# A nanobody against a Planctomycetota glutaredoxin family protein

Target, a glutaredoxin family protein from Planctomycetota: MVLAFLKRWFARTPQQRPDLHFLLYTRAACPLCNEASEILTRYQQRYGFALESKNVDDAEELVRQHGNCVPVVVVNGKVRFRGHVNEVLLQRILDGKPSD

Starting binder, a 124-residue nanobody (VHH): QVQLQQSGGGLVQAGGSLRLSCAASGRTSSITFRGWFRQAPGKEREFVGGIYRSSGSTTYADSVRGRFTISRDDAKATVYLQMNSLKPEDTAVYYCATLVRTPSGGYFTYYYIWGQGTQVTVSS

Computed backbone of the complex, before any changes:
């Protein structure tokens, strides 16, 4: 009984994702960037992935690559979102399911 | 703040072994997870494995499970990656990565601090 309760309790905690490095490209005075940041921070509390933010205006190369598409979310080197974070797709990434 | 110093690496024949080290200094109480990523030329940086600070539990990517072992020496604030049965596809720059958790406005933020990288080359 106690062992079964402990297994069920642990099964409700999502698998932690320290293996994922989320990089959020932003701009100052950007409501969509603030929304993306809030969504990612909320999921970070539960899943424990790394989150780093970079302002695209800090480098010309970043402006060229991402400046007209912020917010941009990159996970382990791959762009996964532009303009908006889709929480259904985010959930699939965090649970390890394939997504397009 | 946390500073990382990597050591180890080099050239080894397929089937051989290497051990990588990553020493942390500074504010180590904020560390929650320590691990390794690797990046081969033309490929994305990929997770290799890591160890949780509190539990000591380890986790590994499928490609290295059973061949690589992570351990730590808490007195030296150092983590080790023991790589056995090395294959040419293990050739990459290996980065130690230390996950730091800090309070931020009633919640926590998590971010990696990265080591400088060390080359591992496995010849056939």
């Amino acid at each position: 009984m106690v062992l079964a309760f402990l297994k069920r309790w642990f099964a409700r905690t999502p698998q932690q994702r320290p293996d994922l490095h989320f990089l959020l490209y932003t701009r100052a005075a950007c409501p969509l960037c603030n929304e993306a940041s809030e969504i990612l921070t909320r999921y970070q509390q539960r899943y424990g992935f790394a989150l780093e933010s970079k302002n695209v205006d800090d480098a010309e190369e970043l402006v060229r690559q991402h400046g007209n598409c912020v917010p941009v979310v990159v996970v382990n080197g791959k762009v996964r979102f532009r303009g908006h974070v889709n929480e259904v797709l985010l959930q699939r990434i965090l649970d390890g399911k394939p997504s397009d | 703040q946390v500073q990382l110093q990597q050591s180890g690496g080099g050239l080894v024949q397929a089937g051989g072994s290497l051990r990588l080290s990553c020493a942390a200094s500074g504010r180590t109480s904020s560390i929650t997870f320590r691990g390794w990523f690797r990046q081969a030329p033309g490929k994305e940086r990929e997770f290799v494995g890591g160890i949780y600070r509190s539990s000591g539990s380890t986790t590994y990517a499928d490609s290295v499970r059973g061949r690589f072992t992570i351990s730590r020496d808490d007195a030296k604030a150092t983590v080790y990656l023991q790589m056995n049965s090395l294959k040419p596809e293990d050739t990459a720059v290996y980065y130690c990565a230390t996950l730091v958790r800090t309070p931020s406005g009633g919640y926590f933020t998590y971010y990696y601090i990265w080591g400088q990288g060390t080359q591992v080359t496995v010849s056939s």

The site on the target takes in a loop bearing Pro18 and Asp19, strand residues His21, Ala50 and Leu51, and a helix carrying Gln44 and Gln45, followed by Gly48. The binder covers it mainly with CDR3, helped by CDR1, CDR2 and the framework. Numbering is sequential along each chain and follows no antibody scheme.

Every structure and every effect on binding described here is computed, not measured. Each step changes binder residues in the baseline, the best design so far, which is initially the starting nanobody.

## CDR3 near the target helix

Step 1. Consider Tyr111Phe, which removes the hydroxyl from a CDR3 residue that only grazes target Ala50 and Leu51. It is predicted to worsen binding, and the baseline stays. The variant has no reliable placement on the target. Such light contacts do not explain the loss, though a polar group here may help the loop's shape or its exposure to water.

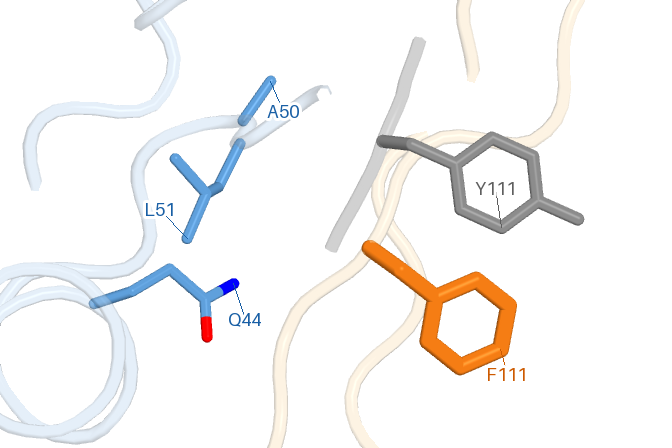
Tyr111Phe beside target Gln44, Ala50 and Leu51, with the old side chain gray, the new one orange and target residues blue, as in all close-ups. Only one of the repeated predictions is pictured each time, with dashes for its possible hydrogen bonds; the description keeps to bonds found in a majority of the models.

Step 2. Thr109Ser takes a methyl group from a CDR3 residue that brushes target Gln44. Carrying it, the binder is predicted to bind about like the baseline, and the change is not kept. The modelled pose is different, with Ser109 against target Glu52 and hydrogen bonded to the backbone of Ser53. These new contacts bring no clear advantage.

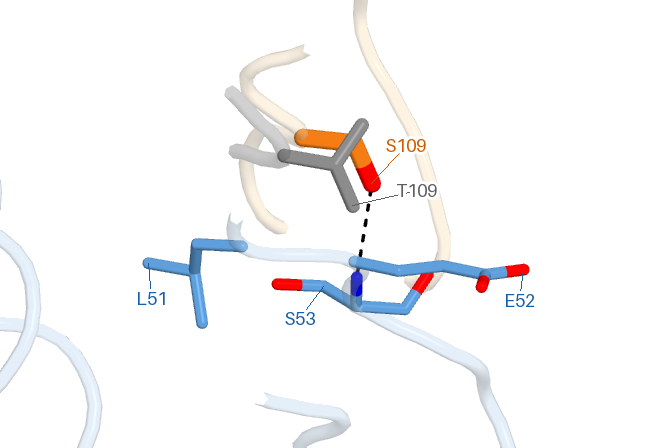
Thr109Ser with target Leu51, Glu52 and Ser53, the old binder overlaid on the new pose.

Step 3. Thr102Arg puts a long, positive side chain at a CDR3 position with no persistent target contact. The binder with this change is expected to bind less avidly than the baseline, so threonine stays. No dependable pose emerges. The contacts offer no explanation, although losing a β-branched residue could alter the loop's conformation.

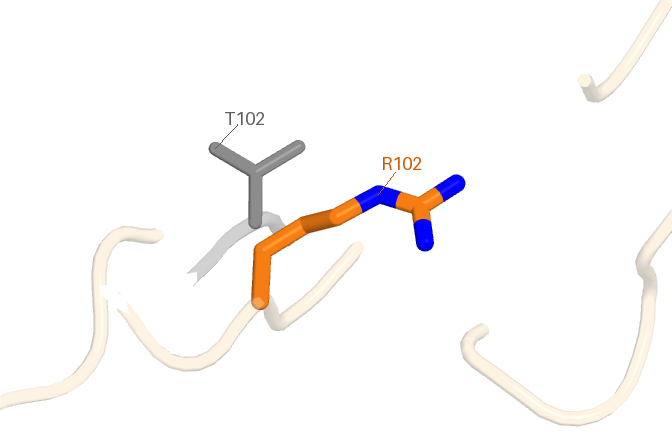
Thr102Arg, with no target residue near enough to draw.

Step 4. Consider Tyr110Ser in CDR3. The tyrosine lies against target Gln44 and Gly48, makes a backbone hydrogen bond to Gln44, and pairs backbone to backbone with Leu51. The change is predicted to worsen binding and is dropped. The model cannot place the variant with confidence. Serine could make the same backbone bonds, so the fit of the tyrosine side chain probably helps hold them in position.

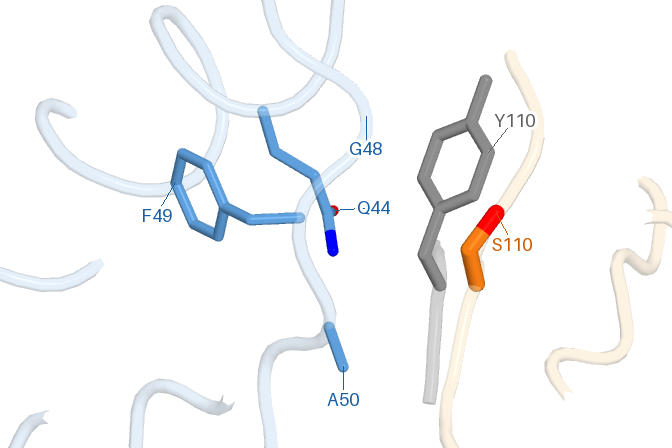
Tyr110Ser overlaid on the baseline pose, beside target Gln44, Gly48, Phe49 and Ala50.

## CDR1 and the 107–111 stretch of CDR3

Step 5. Phe33Tyr+Tyr107Lys+Thr109Ser alters three positions. Phe33 in CDR1 rests on target Pro18, while in CDR3 Tyr107 touches target Thr41 and Thr109 brushes Gln44. Carrying all three, the binder is predicted to bind better and becomes the baseline.

Tyr33 keeps a ring on Pro18, Lys107 lies against target Gln45, and Ser109 still only skims Gln44. The binder's framework Glu44 also gains contact with target Gly77. No single change can be credited. Thr109Ser was about neutral alone, but the other two have not been tested separately.

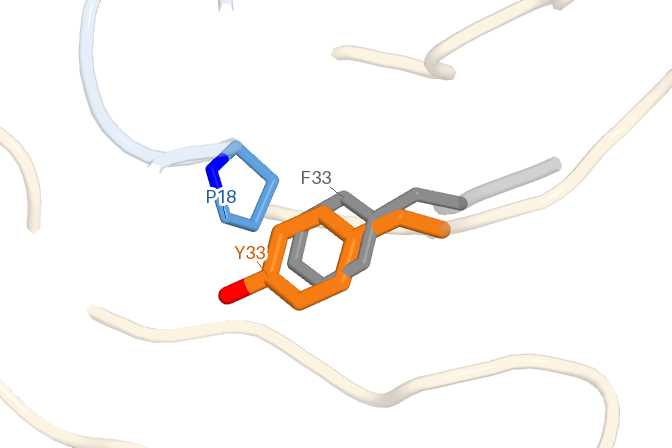
Phe33Tyr beside target Pro18.

Step 6. Tyr111His returns to the residue that grazes target Ala50 and Leu51, this time with a smaller, polar ring. The binder with this change should, by prediction, bind more avidly, and it becomes the baseline. His111 touches the same residues just as lightly, so contacts do not account for the gain. Together with the phenylalanine result, obtained on an earlier baseline, it suggests that this position prefers a ring that can hydrogen bond.

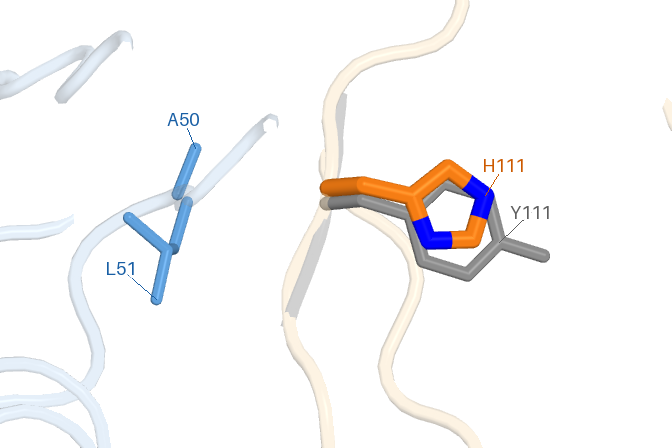
Tyr111His beside target Ala50 and Leu51.

Step 7. Consider Tyr110Trp, which enlarges the ring that sits on target Gln44 and Gly48 beside the backbone pairing with Leu51. Predicted binding is far worse, and tyrosine stays. The variant finds no convincing pose. Since both serine and tryptophan lose, the spot probably needs a ring of about tyrosine's size and shape, and the broader indole may push the paired backbones apart.

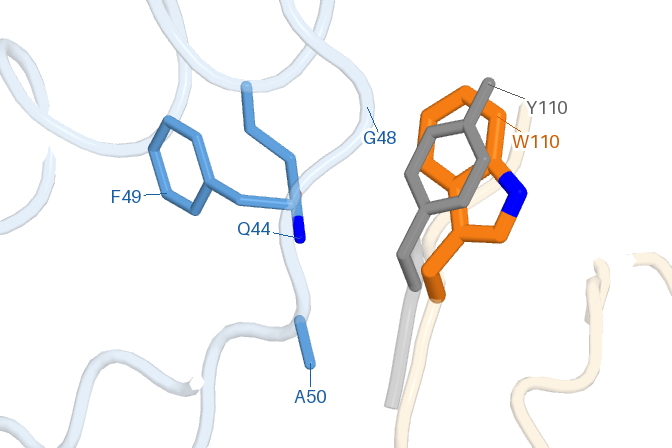
Tyr110Trp overlaid on the baseline pose, beside target Gln44, Gly48, Phe49 and Ala50.

## Around target Pro18

Step 8. Leu99Ile swaps in an isomer at the CDR3 residue that contacts target Pro18 and Ala50. Carrying it, the binder is predicted to bind far worse than the baseline, which is retained. The modelled complex is no longer well defined. The two side chains are similarly hydrophobic, so shape is the likely cause: isoleucine branches closer to the backbone and may fit poorly between these residues.

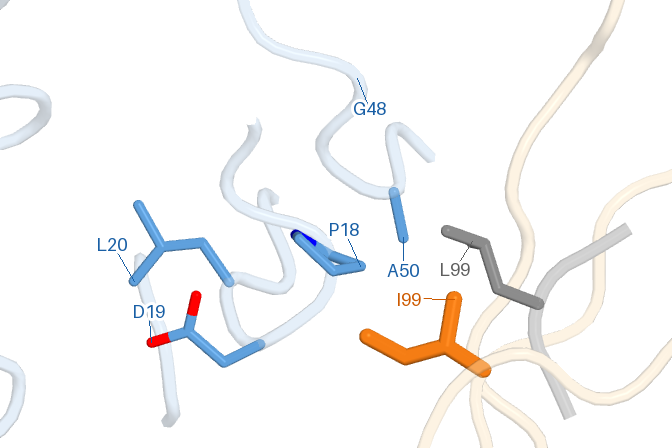
Leu99Ile among target Pro18, Asp19, Leu20, Gly48 and Ala50.

Step 9. Tyr33Glu replaces the CDR1 ring on target Pro18 with an acidic side chain. The binder with this change is expected to bind far less avidly, and the baseline stands. Its position on the target is uncertain. Aromatic rings stack well against proline, and glutamate probably forfeits that packing while bringing a negative charge near target Asp19.

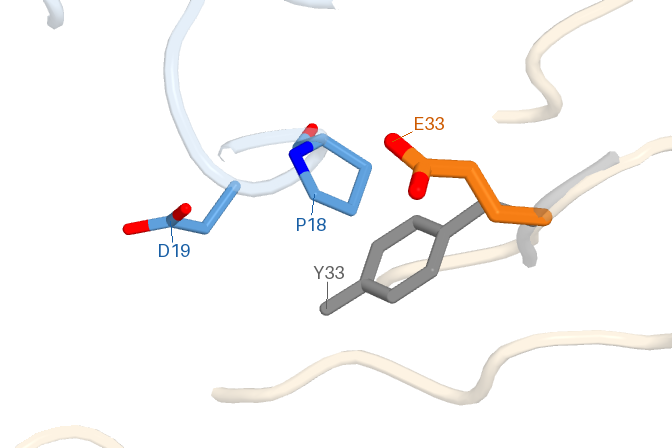
Tyr33Glu overlaid on the baseline pose, beside target Pro18 and Asp19.

Step 10. Consider Tyr33Arg, which offers the opposite charge at the same contact with Pro18. It is predicted to worsen binding greatly and is discarded. Again there is no trustworthy pose. Arginine could in principle pair with Asp19, so losses with both charges point more toward the missing ring than toward electrostatics.

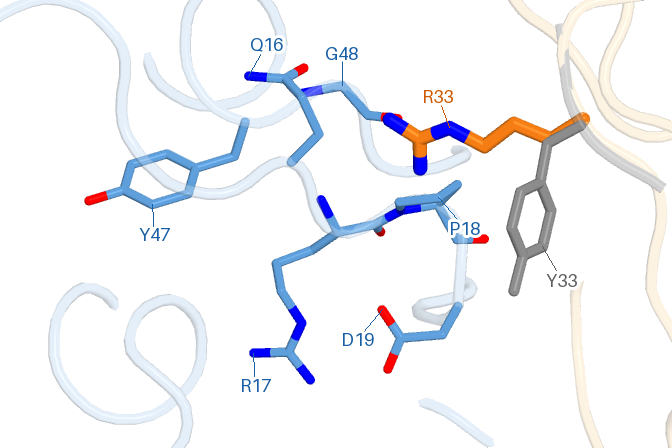
Tyr33Arg overlaid on the baseline pose, near target Gln16, Arg17, Pro18, Asp19, Tyr47 and Gly48.

Step 11. Tyr33Thr puts a small, neutral residue in place of the ring on Pro18. Carrying it, the binder is predicted to bind far worse, so Tyr33 remains. This variant also lacks a settled placement. Threonine keeps a hydroxyl but is probably too short to cover the proline. Of the residues tried here, only phenylalanine and tyrosine support the modelled interface.

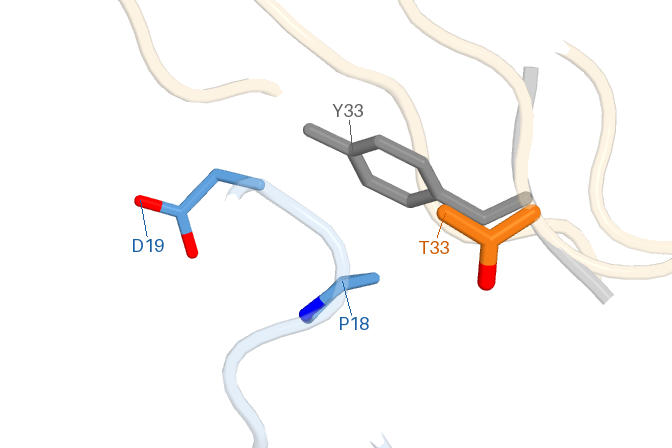
Tyr33Thr overlaid on the baseline pose, beside target Pro18 and Asp19.

## Target Gln45 and the His21–Ala50 surface

Step 12. Phe108Arg changes a CDR3 residue whose backbone hydrogen bonds to target Gln45. The binder with this change is expected to bind less avidly, and phenylalanine stays. Arg108 keeps that bond and adds one to the backbone of Gln45, so the contacts do not explain the decline. The phenyl ring may support the loop, or the extra bond may not repay the cost of immobilizing a flexible, charged side chain.

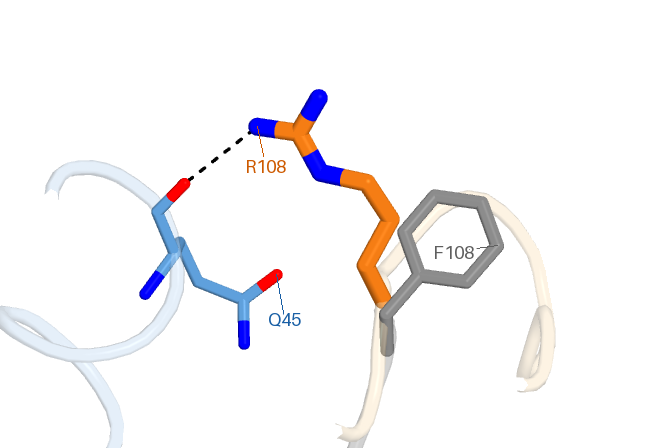
Phe108Arg beside target Gln45.

Step 13. Consider Tyr52Lys+Tyr110Glu+Tyr112Ser. Tyr52 in CDR2 touches target Pro18 and hydrogen bonds to the backbone of Gln16. Tyr110 holds its contacts with Gln44, Gly48 and Leu51. Tyr112 in CDR3 covers target His21 and Ala50 and hydrogen bonds to the backbone of Pro18.

The combination is predicted to bind far worse and is not kept. No reliable complex results. Removing three interface rings probably costs much of the packing, but this step cannot apportion the loss.

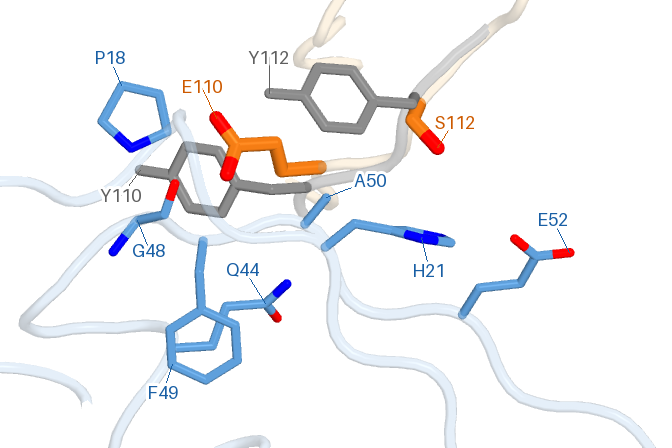
Tyr112Ser and Tyr110Glu overlaid on the baseline pose, with target Pro18, His21, Gln44, Gly48, Phe49, Ala50 and Glu52.

Step 14. Tyr112Ser alone shortens the residue that spans His21, Ala50 and the Pro18 backbone. Carrying just this change, the binder is predicted to bind far worse, and the baseline is unchanged. The pose is again unresolved. Serine probably neither covers this surface nor reaches the backbone. It is enough for a large loss by itself, which leaves the effects of Tyr52Lys and Tyr110Glu unknown.

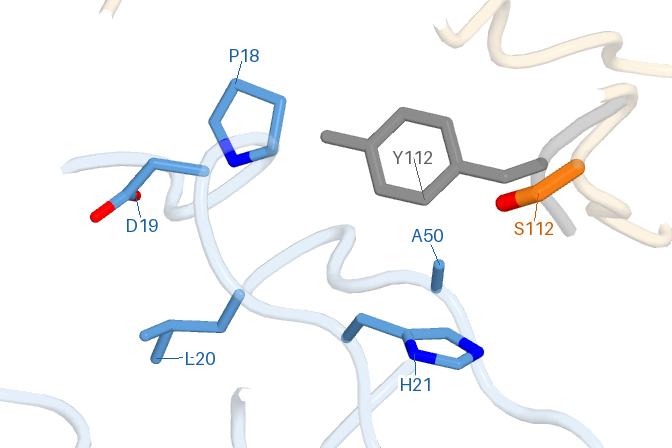
Tyr112Ser overlaid on the baseline pose, beside target Pro18, Asp19, Leu20, His21 and Ala50.

Step 15. Tyr112His puts an imidazole at the same contact with His21, Ala50 and the Pro18 backbone. The binder with this change is expected to bind more avidly and becomes the baseline.

His112 preserves both the packing and the hydrogen bond. Elsewhere, the binder's framework Glu44 gains a hydrogen bond to target Tyr25 and packs against Tyr25 and Val74. The smaller ring may do tyrosine's job while letting the framework settle closer to the target.

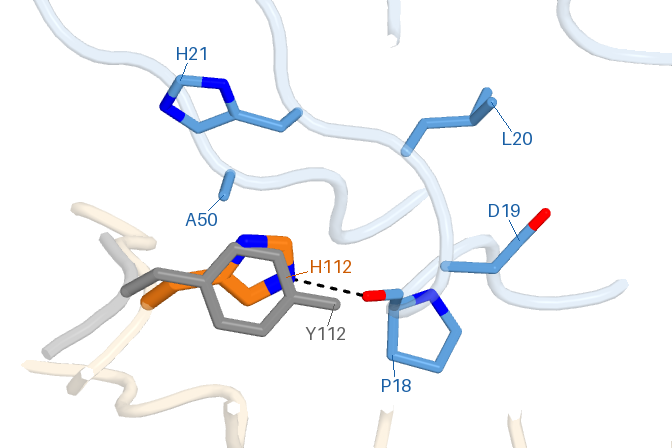
Tyr112His beside target Pro18, Asp19, Leu20, His21 and Ala50.

Step 16. Consider Thr59Leu+Leu99Tyr+His112Trp. Thr59 in CDR2 touches target Pro98, Leu99 contacts Pro18 and Ala50, and His112 covers His21 and Ala50 while bonding to the Pro18 backbone. The set is predicted to worsen binding greatly, and the baseline holds. The variant cannot be placed with any assurance. Two larger rings may crowd the space over Ala50, but none of these changes has been tested alone.

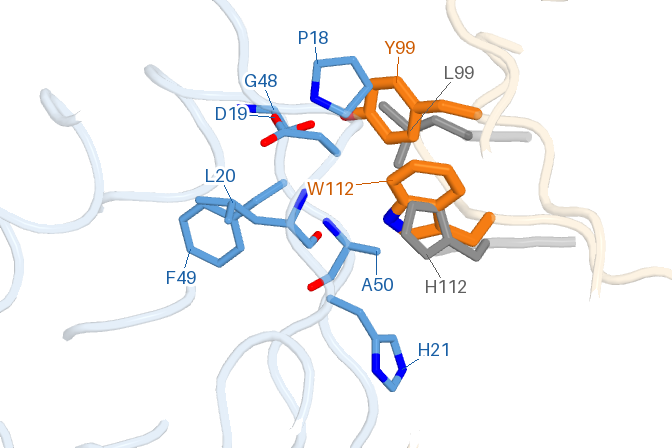
His112Trp and Leu99Tyr overlaid on the baseline pose, with target Pro18, Asp19, Leu20, His21, Gly48, Phe49 and Ala50.

## The resulting complex

The best design is that of step 15, carrying Phe33Tyr+Tyr107Lys+Thr109Ser+Tyr111His+Tyr112His. It is predicted to bind far better than the starting nanobody, with a confidently modelled interface.

Final sequence: QVQLQQSGGGLVQAGGSLRLSCAASGRTSSITYRGWFRQAPGKEREFVGGIYRSSGSTTYADSVRGRFTISRDDAKATVYLQMNSLKPEDTAVYYCATLVRTPSGGKFSYHHIWGQGTQVTVSS

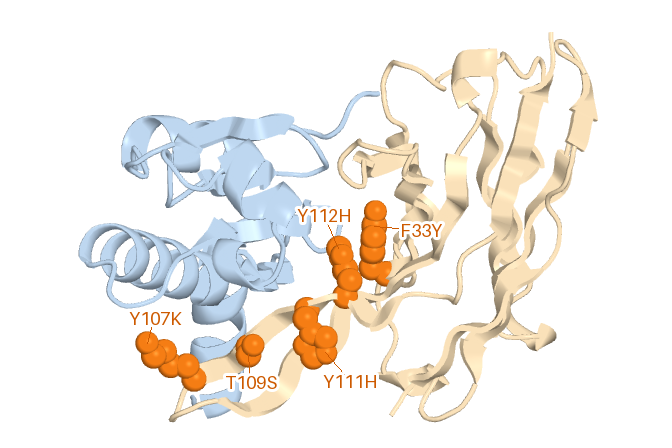
The whole final complex, with the target pale blue, the binder pale orange and side chains that differ from the start as orange spheres.

## What this target wants from a binder

The predictions favor a close fit over target Pro18, His21 and Ala50. Binder position 33 wants an aromatic ring on the proline, and position 99 wants leucine, for which even isoleucine is a poor substitute. Position 112 wants a ring that can also hydrogen bond to the Pro18 backbone, with histidine ahead of tyrosine.

Toward the helix, the models favor Tyr110 against target Gln44 and Gly48, with its backbone paired to Leu51. They prefer phenylalanine to arginine at 108, and histidine at the lightly contacting position 111. Lys107 and Ser109 are supported only as part of a combination with Tyr33.

The binder's framework extends the modelled interface. Phe37 and Trp114 meet target His21, Phe47 meets Asp19 and Asn76, Glu44 reaches Tyr25, Val74 and Gly77, and Arg45 pairs backbones with Gly77. These positions have not been varied.

The predictions argue against small or charged residues at 33, serine at 110 or 112, tryptophan at 110, phenylalanine at 111 and arginine at 102. Overall, they favor keeping the ring packing and backbone hydrogen bonds while refining size and polarity in small increments.